Scientist: Which surface of the target does this nanobody cover?

Colleague: The target is RuvA, a subunit of the Holliday junction branch migration complex, from Thermodesulfobacteriota. The nanobody covers a helical patch and the strands and loop beside it, where hydrophobic and polar side chains mix.

Scientist: Here is the target sequence: MLYQLKGIVKEINPPNKLILQTNECIFWEILIPFNLIEILKENFLEKETLFYVVPILRKNEYIEIYGFLDKEERELFIKLNTLSRIGPKLALNLLSIFSPETLRRIILDKRVQELSKVPGIGPKRAEKLYLELKSLFLKPSQKGIILPPEKEILLEEAKSCLMSLGFQSKEVEKVLYQVFEEKDSLDTLIKKALKEFSPKLKEETFKE

And the starting nanobody: EVQLVESGGGLVQAGGSLRLSCVASGITISGSYMAWYRQPPGNERDWVATIIYDNISYADSVKGRFTVSRDNAKNTLYLQMNSLEPEDTATYYCWDYGNKIWGQGTLVTVSS

Here is the predicted structure of the unmutated complex.
Amino acid sequence: MLYQLKGIVKEINPPNKLILQTNECIFWEILIPFNLIEILKENFLEKETLFYVVPILRKNEYIEIYGFLDKEERELFIKLNTLSRIGPKLALNLLSIFSPETLRRIILDKRVQELSKVPGIGPKRAEKLYLELKSLFLKPSQKGIILPPEKEILLEEAKSCLMSLGFQSKEVEKVLYQVFEEKDSLDTLIKKALKEFSPKLKEETFKE
Amino acid sequence: EVQLVESGGGLVQAGGSLRLSCVASGITISGSYMAWYRQPPGNERDWVATIIYDNISYADSVKGRFTVSRDNAKNTLYLQMNSLEPEDTATYYCWDYGNKIWGQGTLVTVSS
């Protein structure tokens, strides 16, 4: 999959497009956050620049390439596009107005009306957008809490342990997020997850 | 409140090196679009360099001699200036594009 492009910024086409030349013969049209247009036009025209990119097939007819100067923005853009009511253009506009950290803060603090800063989003649409974004940032098993880094490590360790026991990655992830509680130790989390598998595991292989 | 404080200016001989610092408060420098400008005595402010995440652009007059970097743990933007020349004499400012805020400036004087 196309992940990044490094090239010379040849043209900047408001409100949200640029042309990136990666070699003598290849010029890429990239859709970018609109807050970047003025800065790139003033200081980066004819300069080598690295973009993290996401190609998207639109209407089964053409490919648009979305580009970001930050890897975290690219990863959040991909996640936003998994939401049923958020298309690529809305996701790009969200990231034009808000950094990833700012967007997370807005969702956690329930600052719904700030979402109206996004072009085309009025107060009623902001409420619907908030619910979509909430599902992304506030996983059901987490009950409105962003996991601290140490808890992300705990979940990855538990996943690794359960996969080493023969459980499938997709099933392990689902079960772990279903049973996780903030106070859980690694041992407790693994025991809870095994209980969700236990009837089938006991019957098929071992008494455990 | 957003505040930018430059430091590290001073007197240096031609050919020397100096490192300027811009300490930010009220914003996180890793997520900010920032620049260095300079104002030579009796002249207008000139653009020196711009940093957007990992992308840096330099003015032609300083390319190869000046380097921008940042330390996210210290919330600080740096300008490393090497091979200094008398025409580099100026008050150096950092600039935040998002909040449109200047620092107070730090004076660099390069003697021959």

Numbering is sequential along each chain, with no antibody scheme, and all substitutions are in the binder. What are the answers based on?

Colleague: Every structure and every verdict on binding here is computed, and none is measured. Each trial is compared with the parent sequence, the best design up to that point.

Scientist: The first trial changes Met34 to Leu, Ser57 to Ala and Tyr97 to Asn. What happens?

Colleague: The set is predicted to boost binding and becomes the parent sequence. In CDR2, Ser57 hydrogen-bonds to the backbone of target Asn43; alanine loses that bond but stays against target Phe44 and adds target Lys47. In CDR3, Asn97 gives up tyrosine's bond to Asn43 and only grazes target Ile39. Position 34 has no stable contact either way, while binder Asn55 gains packing against target Leu50. The lost bonds seem dispensable, but no single substitution can take the credit.

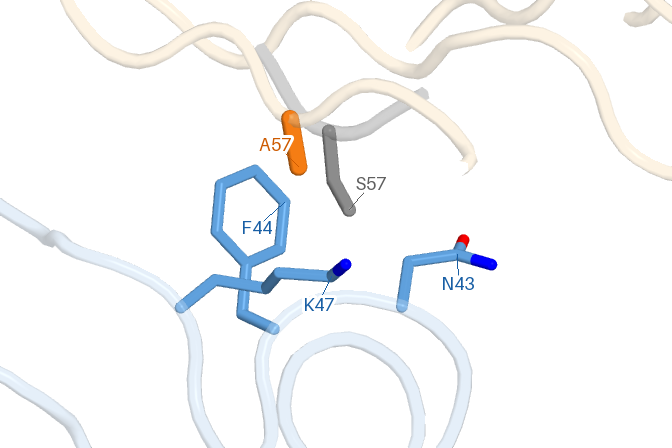
Ser57 to Ala near target Asn43, Phe44 and Lys47, with the old side chain gray, the new one orange and target residues blue. In every panel, a dashed line is a polar contact in that particular model; some don't hold up in repeat predictions, and the text doesn't count them.

Scientist: What about Thr50 to Trp with Asn55 to Gln?

Colleague: Computed binding goes down sharply, and the model finds no reliable pose. In the parent sequence, Thr50 hydrogen-bonds to target Asn43 and rests against Phe44, while Asn55 bonds to the backbone of target Leu50. Tryptophan may be too bulky, and glutamine's extra carbon may misplace the amide.

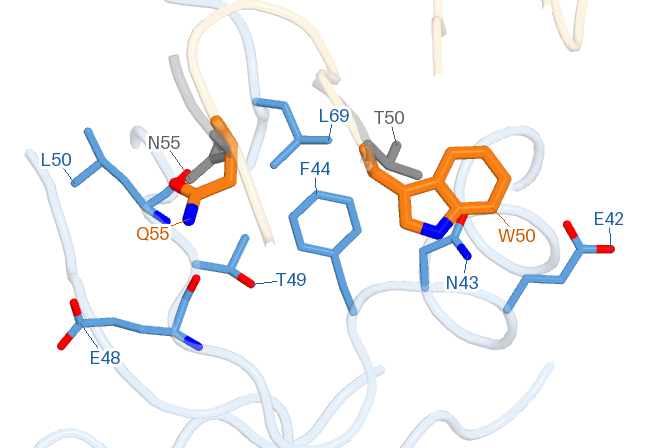
Thr50 to Trp and Asn55 to Gln, overlaid on the parent pose near target Asn43, Phe44 and Leu50.

Scientist: And Tyr53 to Leu with Asn55 to Lys?

Colleague: That variant is far less likely to bind, by the model. Tyr53 lies against the target loop at Leu69 and Asp70, and leucine lacks its flat ring. Lysine replaces a compact amide with a long, charged chain. With no dependable pose, either could be responsible.

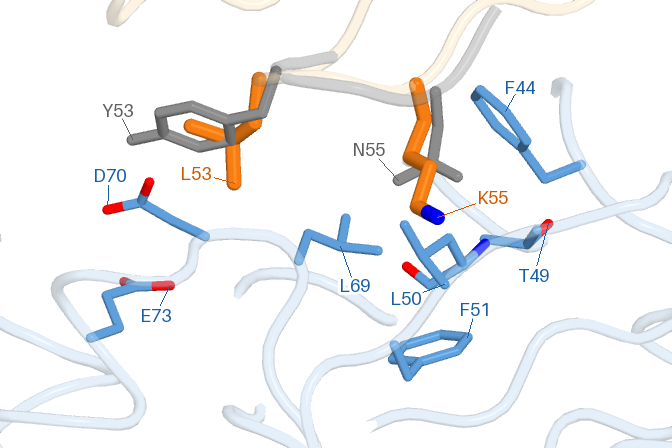
Tyr53 to Leu and Asn55 to Lys, overlaid on the parent pose near target Leu50, Leu69 and Asp70.

Scientist: How do Tyr33 to Val and Thr50 to Phe fare?

Colleague: Predicted affinity decreases greatly, and the binder's placement becomes uncertain. Tyr33, in CDR1, covers Leu36 and Ile39 on the target helix, which valine may be too short to reach. Phenylalanine at 50 adds bulk and has no hydroxyl for target Asn43.

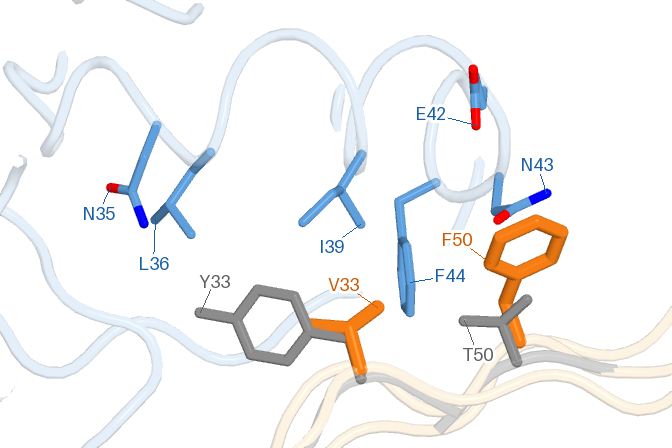
Tyr33 to Val and Thr50 to Phe, overlaid on the parent pose near target Leu36, Ile39 and Asn43.

Scientist: Suppose we change Ile52 to Phe and Tyr53 to Gly?

Colleague: This is predicted to diminish binding severely, leaving no convincing pose. Binder Ile52 sits among target Ile39, Phe44 and Leu69, a hydrophobic cluster that a rigid ring might crowd. Glycine removes the neighboring side chain that covers the target loop.

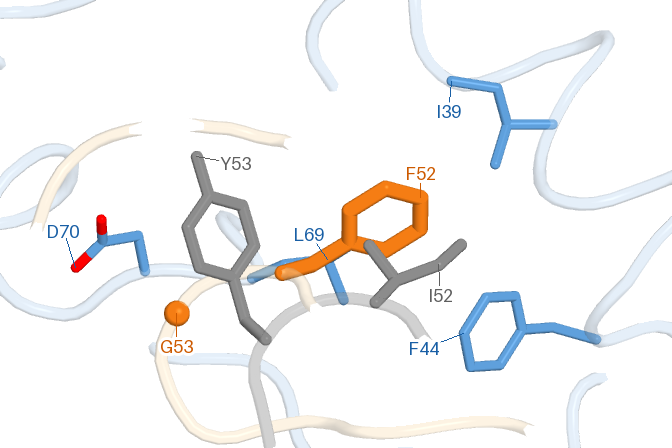
Ile52 to Phe and Tyr53 to Gly, with target Ile39, Phe44, Leu69 and Asp70.

Scientist: What comes of Tyr33 to Phe, Asn55 to Thr and Ala57 to Gly?

Colleague: Computed binding goes down a long way, with no trustworthy pose. Phenylalanine keeps the ring that meets target Leu36 and Ile39, so the other substitutions are likelier suspects. Threonine may not reach the backbone of target Leu50, and glycine removes the methyl group against target Phe44.

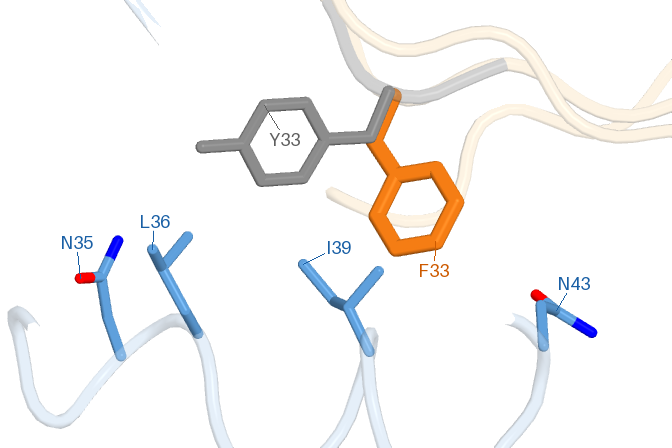
Tyr33 to Phe, overlaid on the parent pose near target Asn35, Leu36, Ile39 and Asn43.

Scientist: And Tyr53 to Phe with Tyr58 to Asp?

Colleague: Predicted affinity is essentially unchanged, so the parent sequence stays. Phe53 meets target Leu69 and Asp70 as tyrosine does, suggesting that the hydroxyl adds little. Position 58 hydrogen-bonds to target Lys47 through a backbone contact, which survives a very different side chain.

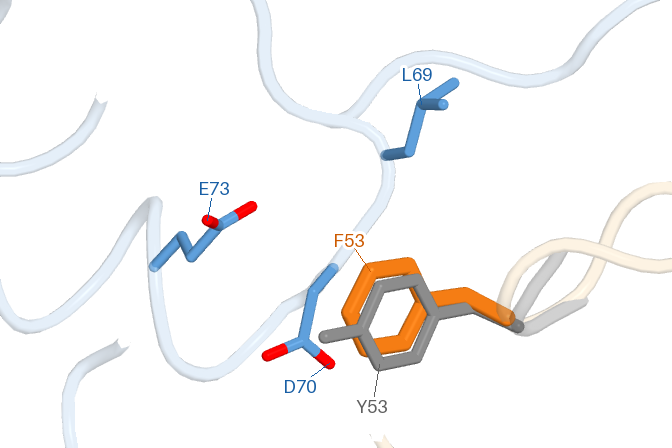
Tyr53 to Phe, with target Leu69, Asp70 and Glu73.

Scientist: What does Asn55 to Asp do alongside Asn97 to Val?

Colleague: By the model, the nanobody is much less likely to bind, and its pose is unresolved. Asn97 only brushes target Ile39, so suspicion falls on position 55. Aspartate has asparagine's shape, but its side chain cannot donate a hydrogen bond and would put a charge beside target Phe44.

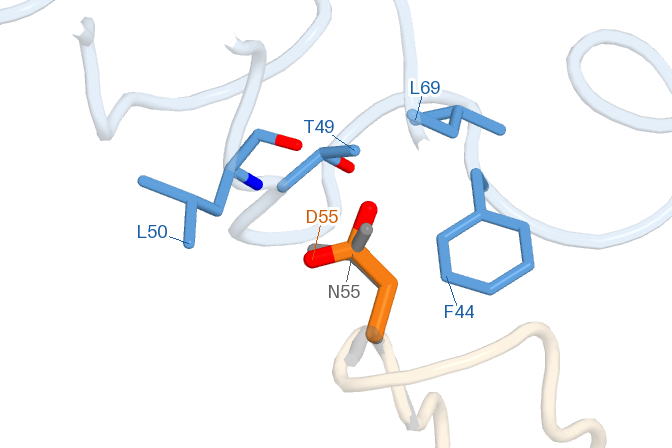
Asn55 to Asp, overlaid on the parent pose near target Phe44, Thr49 and Leu50.

Scientist: Take Tyr33 to Pro, Thr50 to Arg and Asp54 to Ser. What is the result?

Colleague: Together they are predicted to diminish binding greatly, and no clear pose emerges. Proline removes the ring over target Leu36 and Ile39, and arginine brings length and charge beside target Phe44. Serine may fall short of target Tyr52, to which Asp54 hydrogen-bonds. Their effects cannot be separated.

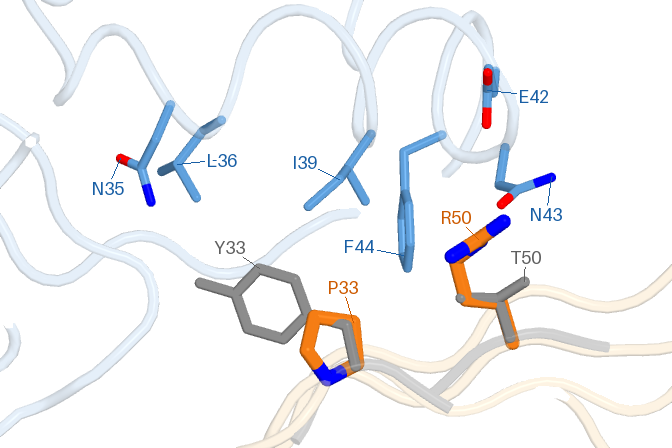
Tyr33 to Pro and Thr50 to Arg, overlaid on the parent pose near target Leu36, Ile39, Asn43 and Phe44.

Scientist: What if Tyr33 to Pro is paired with Thr50 to Ile?

Colleague: Predicted affinity decreases steeply, again without a credible pose. Isoleucine is branched like threonine but cannot make its hydrogen bond to target Asn43. Proline also restricts the binder's backbone, so the loss need not come from position 50.

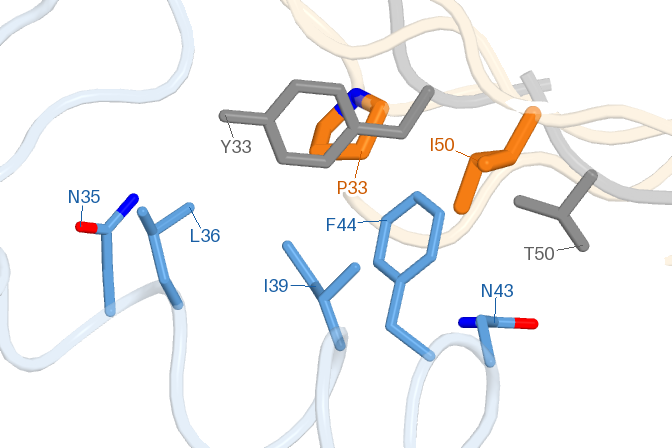
Tyr33 to Pro and Thr50 to Ile, with target Leu36, Ile39, Asn43 and Phe44.

Scientist: How about Tyr53 to Asn, Asn55 to Lys and Tyr58 to Phe?

Colleague: Computed binding goes down heavily, and the model cannot place the binder with confidence. Since position 58 tolerates aspartate, phenylalanine there is probably minor. Losing both the ring against target Leu69 and the amide beside target Leu50 is a more plausible cause.

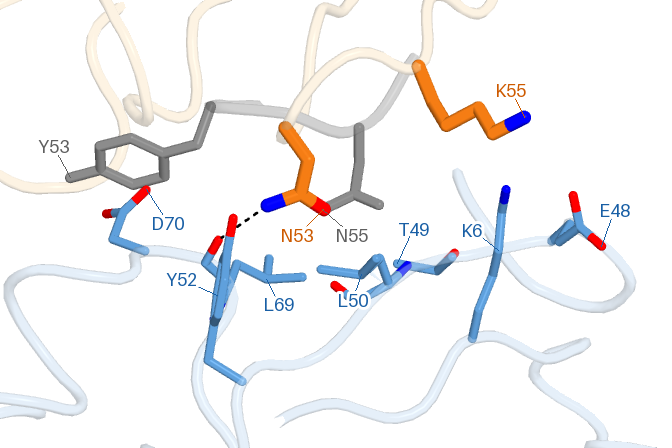
Tyr53 to Asn and Asn55 to Lys, with target Thr49, Leu50, Leu69 and Asp70.

Scientist: And Asp54 to Trp with Asn55 to Tyr?

Colleague: This pair makes the nanobody far less likely to bind, by the model, with no settled pose. The original short, polar residues hydrogen-bond to target Tyr52 and the backbone of target Leu50. Large aromatics may be unable to fit against these strand residues and keep those bonds.

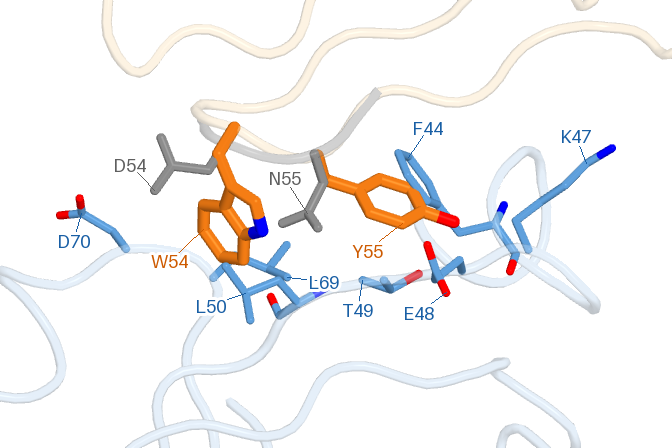
Asp54 to Trp and Asn55 to Tyr, overlaid on the parent pose near target Phe44, Thr49 and Leu50.

Scientist: What happens with Ile29 to Val and Asp54 to Glu?

Colleague: Predicted affinity increases, and this becomes the parent sequence. Glu54 keeps the hydrogen bond to target Tyr52 and now packs against it too, plausibly thanks to its extra methylene. Binder Thr50 also gains contact with target Ile39. Position 29, in CDR1, has no lasting contact before or after, though an indirect contribution remains possible.

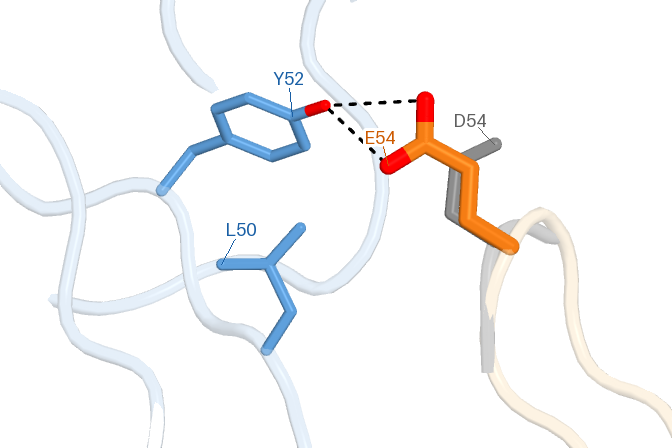
Asp54 to Glu, with target Leu50 and Tyr52.

Scientist: From there, what about Tyr33 to Trp and Asn55 to Asp?

Colleague: They are predicted to diminish binding markedly, and the pose becomes unreliable. Tryptophan may be too wide for the spot over target Leu36 and Ile39. However, Asp55 also appears in an earlier large loss and could account for this one by upsetting the bond to target Leu50.

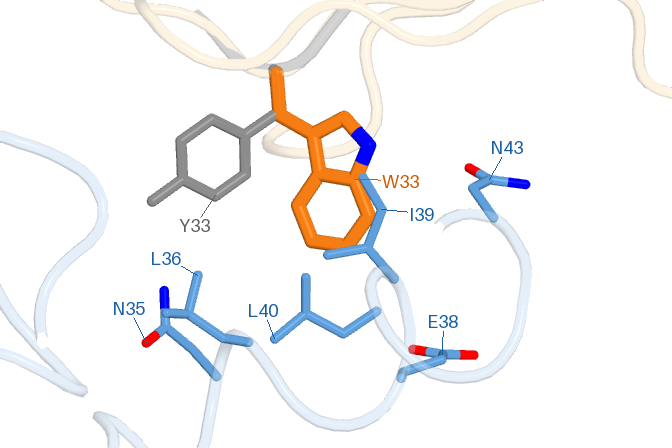
Tyr33 to Trp, overlaid on the parent pose near target Leu36, Glu38 and Ile39.

Scientist: And Thr50 to Ile, Tyr53 to Lys and Asn55 to Tyr?

Colleague: Computed binding goes down drastically, with no firm placement. The trial removes the hydroxyl for target Asn43, the ring for Leu69 and the amide for Leu50. Lysine could in principle pair with target Asp70, but nothing here suggests that it compensates.

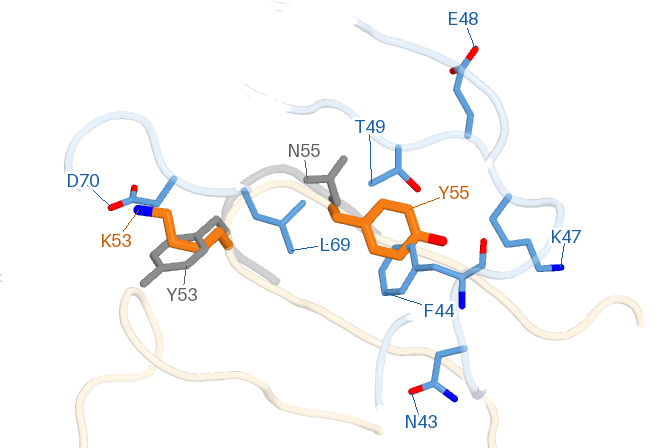
Tyr53 to Lys and Asn55 to Tyr, overlaid on the parent pose near target Phe44, Thr49, Leu69 and Asp70.

Scientist: How does Tyr33 to Phe do with Gly98 to Thr?

Colleague: The variant is more likely to bind, by the model, and takes over as the parent sequence. Phe33 keeps the contacts with target Leu36 and Ile39, hydrophobic partners that need no hydroxyl. Position 98, in CDR3, has no steady contact as either residue, so the contacts do not explain the gain. It does suggest that the earlier loss involving Phe33 comes from the accompanying substitutions.

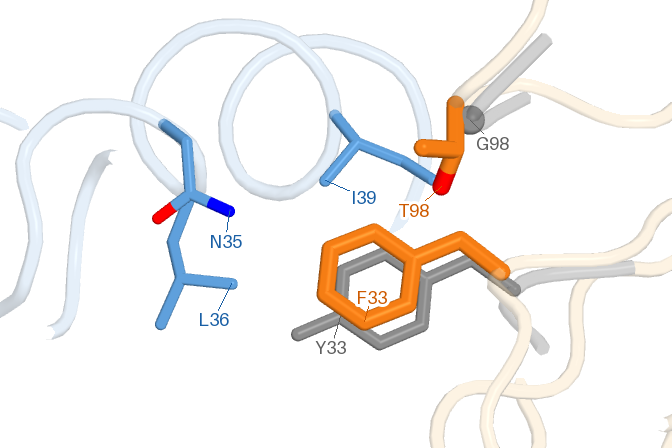
Tyr33 to Phe and Gly98 to Thr, with target Asn35, Leu36 and Ile39.

Scientist: What about Ile52 to Phe, Glu54 to Asp and Ala57 to Ser?

Colleague: Predicted affinity decreases sharply, and no reliable pose remains. Asp54 and Ser57 are both compatible with the starting complex, which points toward Phe52. As in its other trial, it may crowd target Ile39, Phe44 and Leu69, though it is never tested alone.

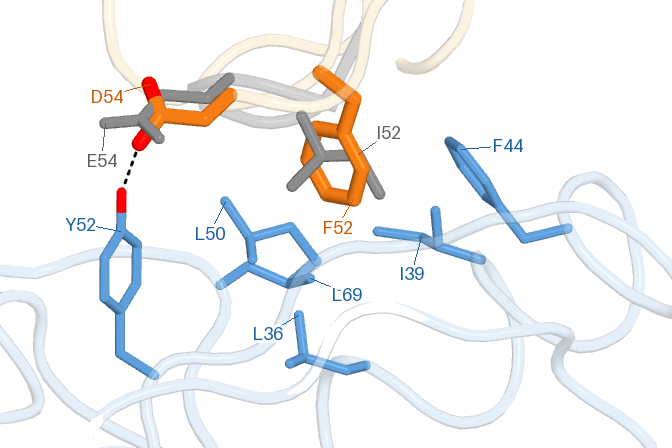
Ile52 to Phe and Glu54 to Asp, with target Ile39, Phe44, Tyr52 and Leu69.

Scientist: And Asn55 to Leu with Tyr58 to Gly?

Colleague: The model makes this one much less likely to bind and leaves its position uncertain. Leucine is close to asparagine in size, but its side chain cannot hydrogen-bond to the backbone of target Leu50. Glycine may also loosen the binder backbone near target Lys47.

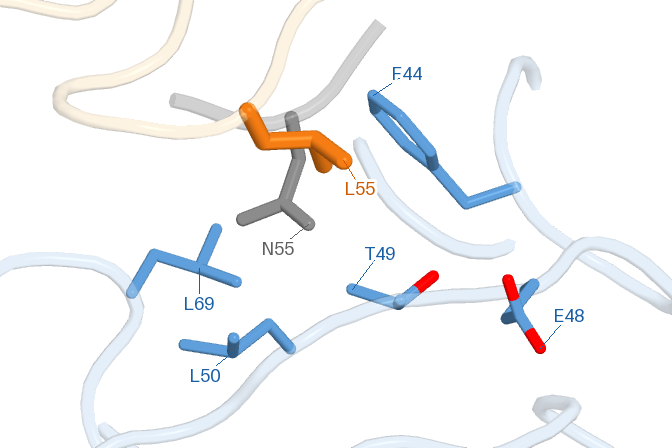
Asn55 to Leu, with target Phe44, Thr49 and Leu50.

Scientist: Which design comes out best overall?

Colleague: The one carrying Ile29 to Val, Tyr33 to Phe, Met34 to Leu, Asp54 to Glu, Ser57 to Ala, Tyr97 to Asn and Gly98 to Thr. Its computed binding is far above the start's, although the predicted interface is only moderately confident.

Its sequence is: EVQLVESGGGLVQAGGSLRLSCVASGITVSGSFLAWYRQPPGNERDWVATIIYENIAYADSVKGRFTVSRDNAKNTLYLQMNSLEPEDTATYYCWDNTNKIWGQGTLVTVSS

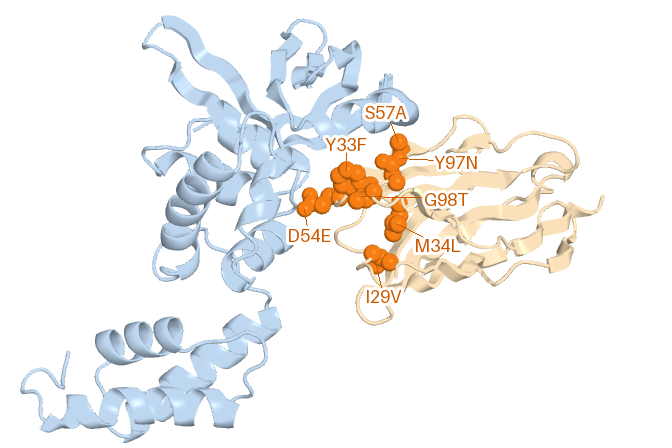
The whole final complex, with the target pale blue, the binder pale orange and side chains that differ from the start as orange spheres.

Scientist: So what does this target want from a binder?

Colleague: The predictions favor a closely fitted CDR2 around target Ile39, Asn43 and Phe44. That means a small hydroxyl-bearing threonine at binder position 50, a branched isoleucine at 52 and a small alanine at 57. Asparagine at 55 reaches the backbone of target Leu50, and glutamate at 54 both bonds to and packs against target Tyr52. Six-membered aromatic rings suit position 33, over target Leu36 and Ile39, and position 53, against target Leu69 and Asp70. At the edges, binder Trp47 meets target Asn43, while binder Asp60 and Lys100 form salt bridges with target Lys47 and Glu38, respectively; none of these is varied.

The predictions argue against enlarging positions 50 or 52, losing the aromatic ring at 33 or 53, and replacing Asn55, since every trial that does so fares much worse. Those substitutions always come with others, so each warning is an inference from the pattern.